The surface that this nanobody covered on its target, a radical SAM protein from Bacillales, was built from helices. It offered a nonpolar patch of tryptophan, tyrosine, proline and isoleucine side chains, accompanied by acidic residues, asparagines and arginines. All structures and outcomes here were computed rather than measured, so every statement about binding is a prediction drawn from a modeled interface.

Target sequence: MEEHFSHNRRLGIPIPAFDRDWDEYSPKTQQMILFQWEKIRGRIPDRIAELEADINRKQAELSDEGNFERSCRLNSEISELASVINDLWLWYRTNQDITGKMHS

Starting nanobody sequence: QVQLQESGGGLVQPGGSLRLSCAASGFAVRDVFMSWVRQAPGEGREWVSTISPKKGFIYYADSVEGRFTIARDNVKNTLYLLMDSLKSDDTAVYYCARIPNESDGLHRWYWGQGTQVTVSS

Modelled complex:
Amino acid sequence: MEEHFSHNRRLGIPIPAFDRDWDEYSPKTQQMILFQWEKIRGRIPDRIAELEADINRKQAELSDEGNFERSCRLNSEISELASVINDLWLWYRTNQDITGKMHS
Amino acid sequence: QVQLQESGGGLVQPGGSLRLSCAASGFAVRDVFMSWVRQAPGEGREWVSTISPKKGFIYYADSVEGRFTIARDNVKNTLYLLMDSLKSDDTAVYYCARIPNESDGLHRWYWGQGTQVTVSS
């Protein structure tokens, strides 16, 4: 949808996907990209809250689960959701990293 | 009107402890993501800890995990940061912050005035 961003299925949000170094974008394009990124960043807390709700539901299921194989699957799912949340917080705190990543 | 007021900072020796408070008004702290952020002299702002709404999950920066504890009192509408095993690197102004969400727009962080923590022998 947004130029310069690509939807990440695991994270559930668009993340930067630049085809050139940051400095090669015109100042107008840089400004547009930063504005769009701030809008996407604003969705990150809402996305995290969704994943936290999923974890809470799975933890409740786990506490009532008597089947060992289902318990192992629930634990794995909870671990993956927690990992996604950690990655989302890293992206959220990357106020200037999207320009720095394009410099490397 | 949203307001945040930090308190509880001070001068403490290395290894010491402090409890920071952040009194909030204009919104319920249980309904939003709340964070502690700090800024040392001449440095950019560094995220310290975040607590999620409702049945809150808690997140810490690696530099403070195991030493700091974020807590929330929903009756007093107050956020806390309990700091133990303080080091000189923890010297900073500590800010309480409400994280923006979609309804508030991306540019509207709400910050307190900050409270100074100084760790010096």
């Amino acid at each position: 949808m947004e130029e310069h961003f690509s939807h990440n299925r695991r994270l559930g949000i668009p993340i930067p996907a630049f085809d050139r170094d940051w400095d090669e974008y015109s100042p107008k394009t840089q400004q547009m990209i930063l504005f769009q990124w701030e809008k996407i960043r604003g969705r990150i807390p809402d996305r995290i809250a969704e994943l936290e709700a999923d974890i809470n539901r799975k933890q409740a299921e786990l506490s009532d689960e008597g089947n060992f194989e289902r318990s192992c699957r629930l634990n794995s799912e909870i671990s993956e959701l927690a990992s996604v949340i950690n990655d989302l917080w890293l992206w959220y705190r990357t106020n200037q990293d999207i320009t720095g990543k394009m410099h490397s | 009107q949203v307001q945040l007021q930090e308190s509880g900072g001070g001068l403490v020796q290395p290894g010491g402890s402090l409890r920071l408070s952040c009194a909030a008004s204009g919104f319920a702290v249980r309904d939003v993501f709340m964070s502690w952020v700090r800024q040392a002299p001449g440095e950019g702002r560094e995220w310290v800890s975040t607590i999620s709404p409702k049945k809150g999950f808690i997140y810490y920066a690696d530099s403070v995990e195991g030493r700091f504890t974020i807590a929330r009192d929903n009756v007093k509408n107050t956020l806390y940061l309990l700091m133990d095993s303080l080091k000189s690197d923890d010297t900073a102004v500590y800010y309480c912050a409400r994280i923006p969400n979609e309804s508030d727009g991306l540019h509207r962080w709400y910050w307190g005035q900050g409270t100074q923590v100084t760790v010096s022998s």

Residues are numbered sequentially along each chain, not by an antibody scheme. Each candidate was made from the working design, the best up to that point, and compared with it.

## Candidate 1: F57Y

The edit F57Y, in the binder's CDR2 loop, came out behind in the prediction. Phe57 had rested against the target's Glu52, Ile55 and Asn56. Tyrosine adds only a hydroxyl, which may have been hard to accommodate there, but the candidate could not be placed reliably on the target, so its contacts were unknown.

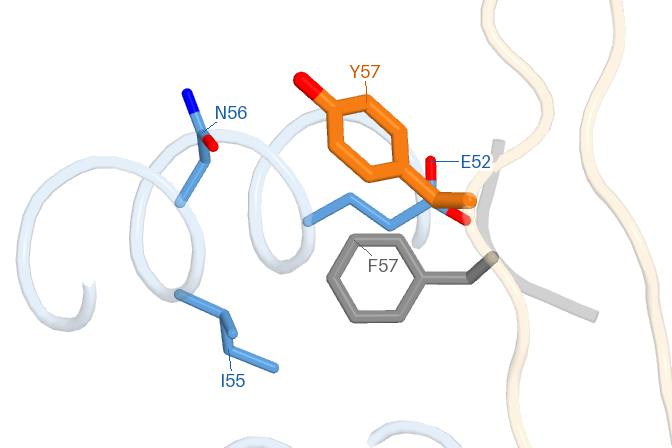
F57Y beside target Glu52, Ile55 and Asn56, with the old side chain gray, the new one orange and target residues blue. Each close-up shows one of several predicted models, with close polar atoms joined by dashes; a bond that most other predictions lack is treated as absent in the text.

## Candidate 2: H107W

With H107W, in CDR3, predicted affinity fell sharply. The binder's His107 had made no consistent contact with the target, and the tryptophan variant had no trustworthy pose, so contacts did not explain the loss. The larger ring may have disturbed the loop's shape.

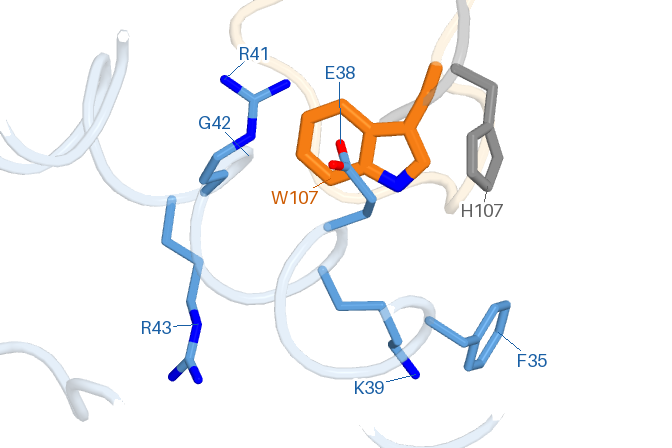
H107W laid onto the earlier design's pose, near target Phe35, Glu38, Lys39 and Arg43.

## Candidate 3: F57K

Predicted affinity fell with F57K. A flexible, charged chain replaced the ring that had covered target Glu52, Ile55 and Asn56. Lysine could in principle pair with Glu52, but no dependable pose emerged to support that, and the binder kept Phe57.

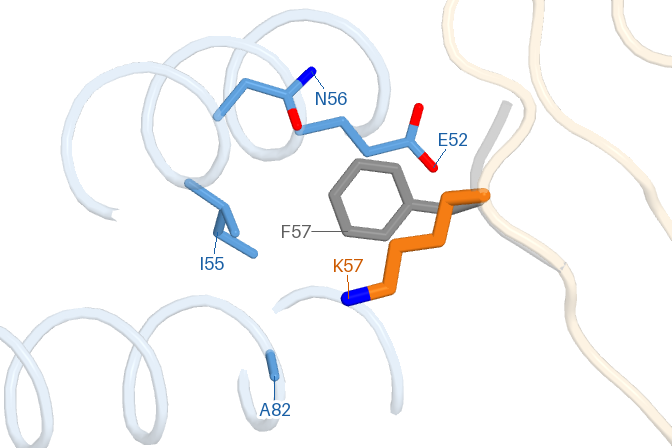
F57K laid onto the earlier design's pose, with target Glu52, Ile55, Asn56 and Ala82.

## Candidate 4: F57S

F57S came out far behind in the prediction. Its placement was also uncertain, but serine is probably too small to reproduce the ring's packing on target Glu52, Ile55 and Asn56. Together, the three substitutions suggested that this site preferred a large, wholly nonpolar side chain.

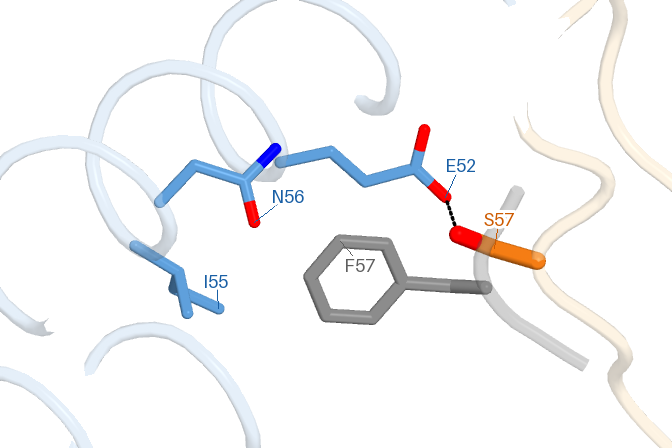
F57S beside target Glu52, Ile55 and Asn56.

## Candidate 5: W109E

With W109E, in CDR3, predicted affinity rose sharply, and the candidate became the working design. Trp109 had lain against target Tyr92, whereas Glu109 only grazed Tyr92 and Arg41. Elsewhere, the binder's Phe33 gained packing on target Glu52, and its Ile99 on target Pro45. Since the glutamate itself touched so little, removing the bulky indole may have let the rest of the binder settle more closely.

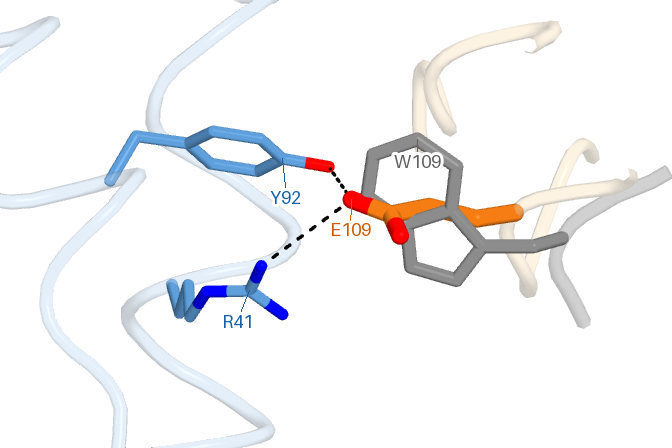
W109E beside target Arg41 and Tyr92.

## Candidate 6: N101R

N101R, also in CDR3, left predicted affinity about level and was not kept. Asn101 had scarcely reached target Pro45 and Asp46, while arginine lay against both and formed a salt bridge with Asp46. However, the packing just gained by the binder's Phe33 and Ile99 disappeared, which may have canceled the benefit.

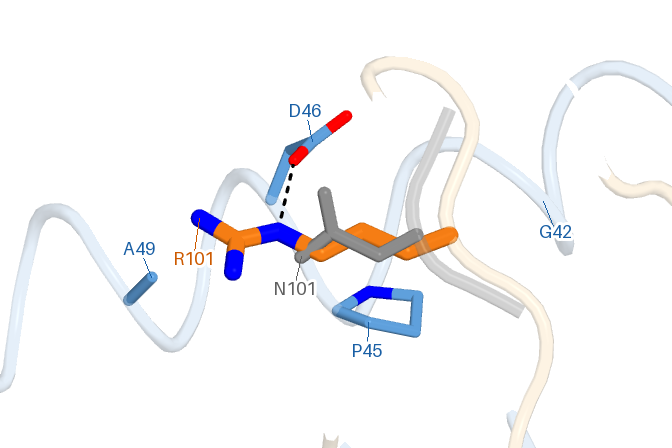
N101R among target Gly42, Pro45, Asp46 and Ala49.

## Candidate 7: F33Y

The CDR1 edit F33Y came out ahead in the prediction and was carried forward. Phe33 had contacted target Pro45, Ile48, Ala49, Glu52 and Trp89. Tyrosine gave up Pro45 and Ala49, kept the others and added a hydrogen bond to Glu52. A carboxylate is a good partner for a phenolic hydroxyl, and that bond apparently outweighed the lost packing.

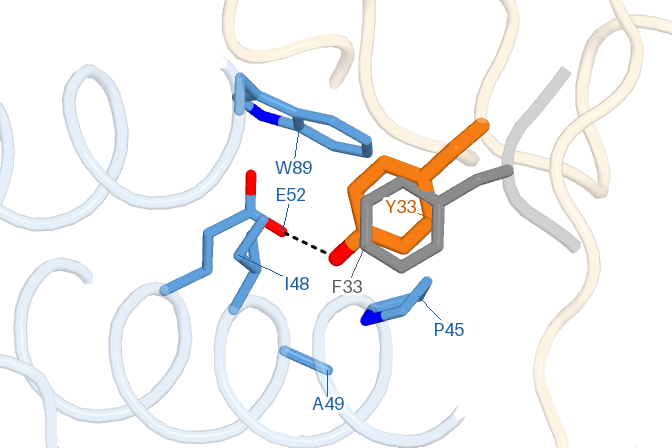
F33Y among target Pro45, Ile48, Ala49, Glu52 and Trp89.

## Candidate 8: N101K

Predicted affinity rose with N101K, which joined W109E and F33Y in the working design. Where asparagine had made only glancing contact, lysine lay along target Pro45 and Asp46 and formed a salt bridge with the aspartate. Arginine had done the same, but lysine cost no contacts elsewhere. Its slimmer tip may have fitted better, although arginine had been tested before the binder carried Tyr33, so the comparison was imperfect.

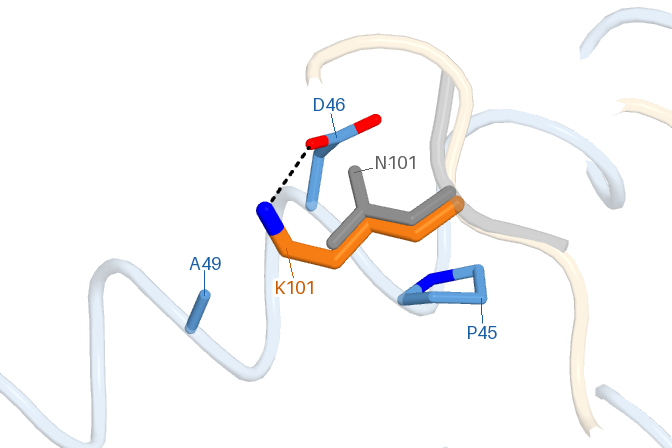
N101K beside target Pro45, Asp46 and Ala49.

## Candidate 9: K101H

K101H came out behind in the prediction. Histidine preserved the packing on target Pro45 and Asp46, but a hydrogen bond replaced the salt bridge, and the binder's Glu102 lost its backbone hydrogen bond to Asp46. A shorter, mostly neutral side chain seemed a poorer match for this acidic spot, and Lys101 stayed.

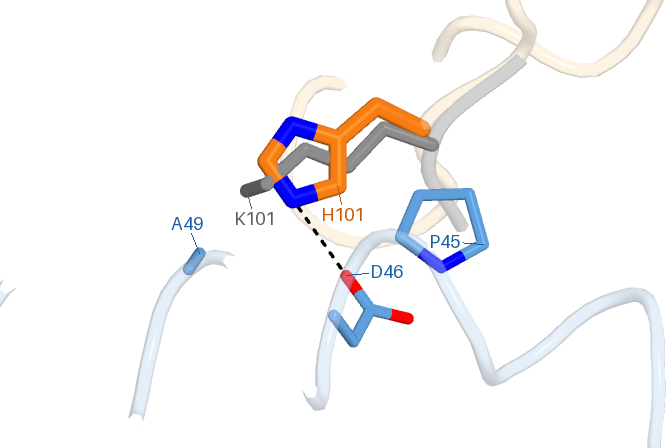
K101H beside target Pro45, Asp46 and Ala49.

## Candidate 10: S103H

The prediction was about the same after S103H, in CDR3, so serine remained. Both residues made backbone and side-chain hydrogen bonds to target Asp46. Histidine also leaned against the aspartate, but with the polar bonds already supplied, that extra surface appeared to add little.

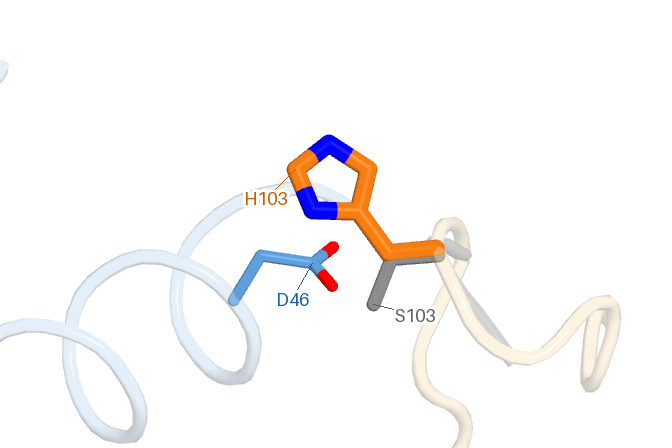
S103H beside target Asp46.

## Candidate 11: I99S

With I99S, in CDR3, predicted affinity fell steeply. Ile99 had fitted against target Pro45, Trp89 and Tyr92, and serine retained only Tyr92. The binder's Trp47 also lost its packing on target Asn86, as did its Lys101 on Pro45 and Asp46. A new hydrogen bond from binder Glu109 to Tyr92 did not compensate. The branched hydrocarbon probably both covered the nonpolar patch and steadied the surrounding interface.

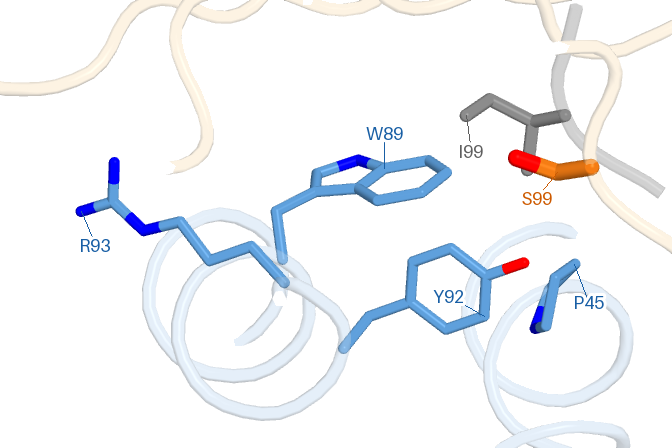
I99S among target Pro45, Trp89, Tyr92 and Arg93.

## Candidate 12: E102R

E102R, in CDR3, came out roughly even in the prediction and was not adopted. Glu102 had held a negative charge close to target Asp46, so reversing it might have been expected to help. Yet arginine formed no salt bridge and simply kept the packing on target Gly42 and the backbone hydrogen bond to Asp46. This position seemed to work mainly through its backbone.

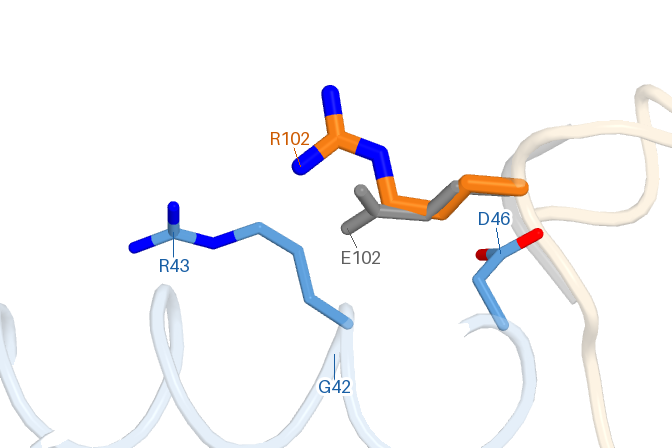
E102R beside target Gly42, Arg43 and Asp46.

## Candidate 13: E109V

Predicted affinity held about steady with E109V, and glutamate was retained. In the working design, Glu109 had by now formed a salt bridge with target Arg93, whereas valine merely brushed Tyr92. The binder's Lys101 also lost its salt bridge to Asp46 while gaining contact with target Ala49. That valine served about as well suggested that the large predicted gain from W109E owed more to removing tryptophan than to adding charge.

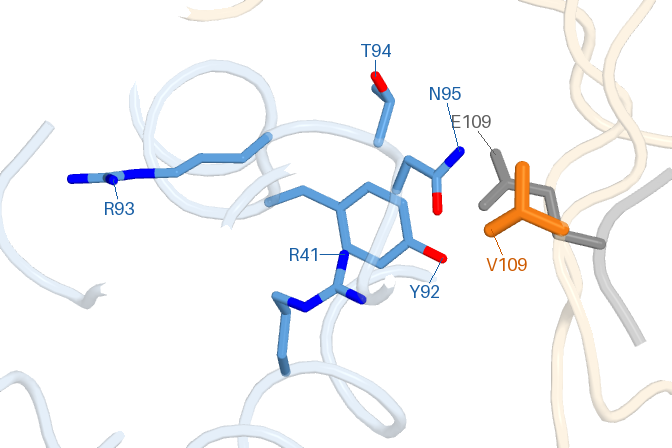
E109V near target Arg41, Tyr92 and Arg93.

## Candidate 14: Y33I

Y33I came out behind the working design in the prediction. Tyr33 had touched target Ile48, Glu52 and Trp89 and hydrogen-bonded to Glu52, but isoleucine reached only Trp89. The binder's Ile99 also parted from target Pro45, and its Lys101 lost the salt bridge to Asp46. Nonpolar character alone seemed insufficient without the reach of an aromatic ring.

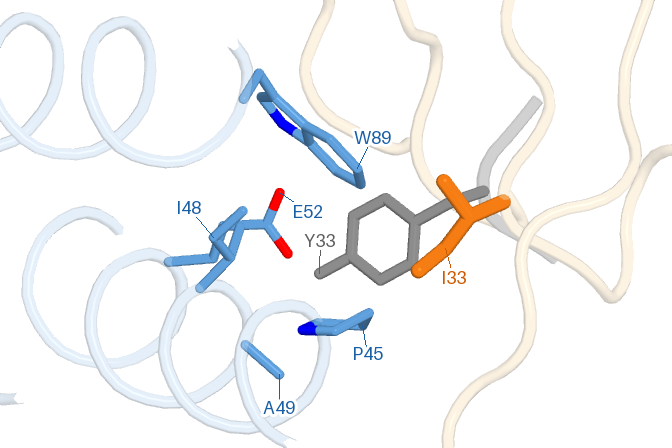
Y33I among target Pro45, Ile48, Ala49, Glu52 and Trp89.

## Candidate 15: K55R

K55R, in CDR2, made no appreciable difference to predicted affinity and was set aside. Lys55 had only skimmed target Asn56, and arginine formed a hydrogen bond with it. Such a bond may bring little when water can satisfy both partners equally well.

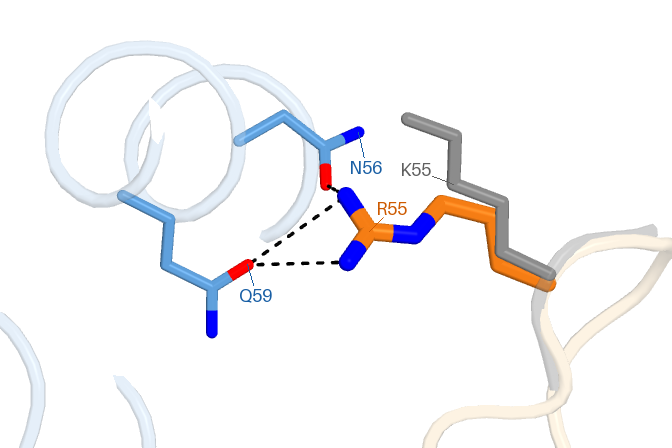
K55R beside target Asn56 and Gln59.

## Candidate 16: K55N

With K55N, the candidate came out about level in the prediction, and Lys55 stayed. Asparagine, like lysine, made only marginal contact with target Asn56. Similar results for three different side chains suggested that this binder position contributed little.

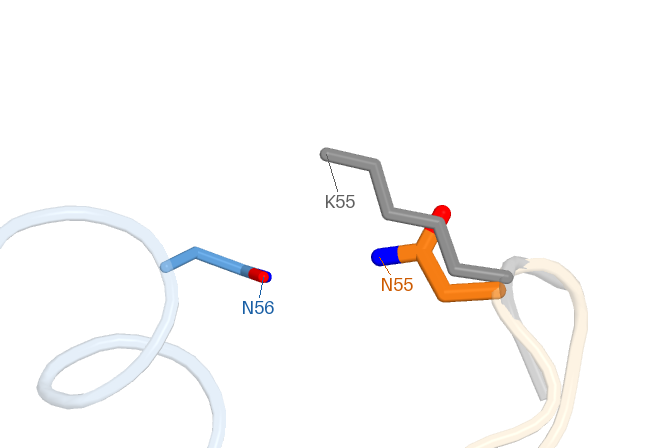
K55N beside target Asn56.

## What the predictions favored

The best design overall carried F33Y+N101K+W109E. It came out far ahead of the starting nanobody in the prediction, with a confidently modeled interface.

Final nanobody sequence: QVQLQESGGGLVQPGGSLRLSCAASGFAVRDVYMSWVRQAPGEGREWVSTISPKKGFIYYADSVEGRFTIARDNVKNTLYLLMDSLKSDDTAVYYCARIPKESDGLHREYWGQGTQVTVSS

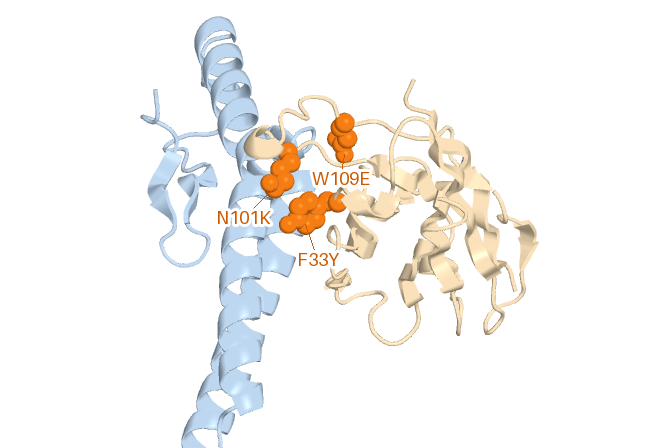
The whole final complex, with the target pale blue, the binder pale orange and the side chains changed by F33Y+N101K+W109E as orange spheres.

The modeled interface centered on target Trp89, which was contacted by the binder's Tyr33, Trp47, Thr50, Tyr59 and Ile99. Target Glu52 accepted hydrogen bonds from binder Tyr33 and Tyr59, while target Asp46 engaged CDR3 residues 101 to 103. The framework residues Val37, Trp47 and Trp111, which were never varied, lay against target Arg93.

The predictions favored a binder with an aromatic hydrogen-bond donor at 33, phenylalanine at 57, a branched nonpolar residue at 99 and lysine at 101 facing target Asp46. At 109 they preferred a modest side chain, either glutamate or valine, while positions 55, 102 and 103 tolerated the alternatives tried. They weighed against tryptophan at 107 or 109, more polar residues at 57 or 99, isoleucine at 33 and histidine in place of Lys101.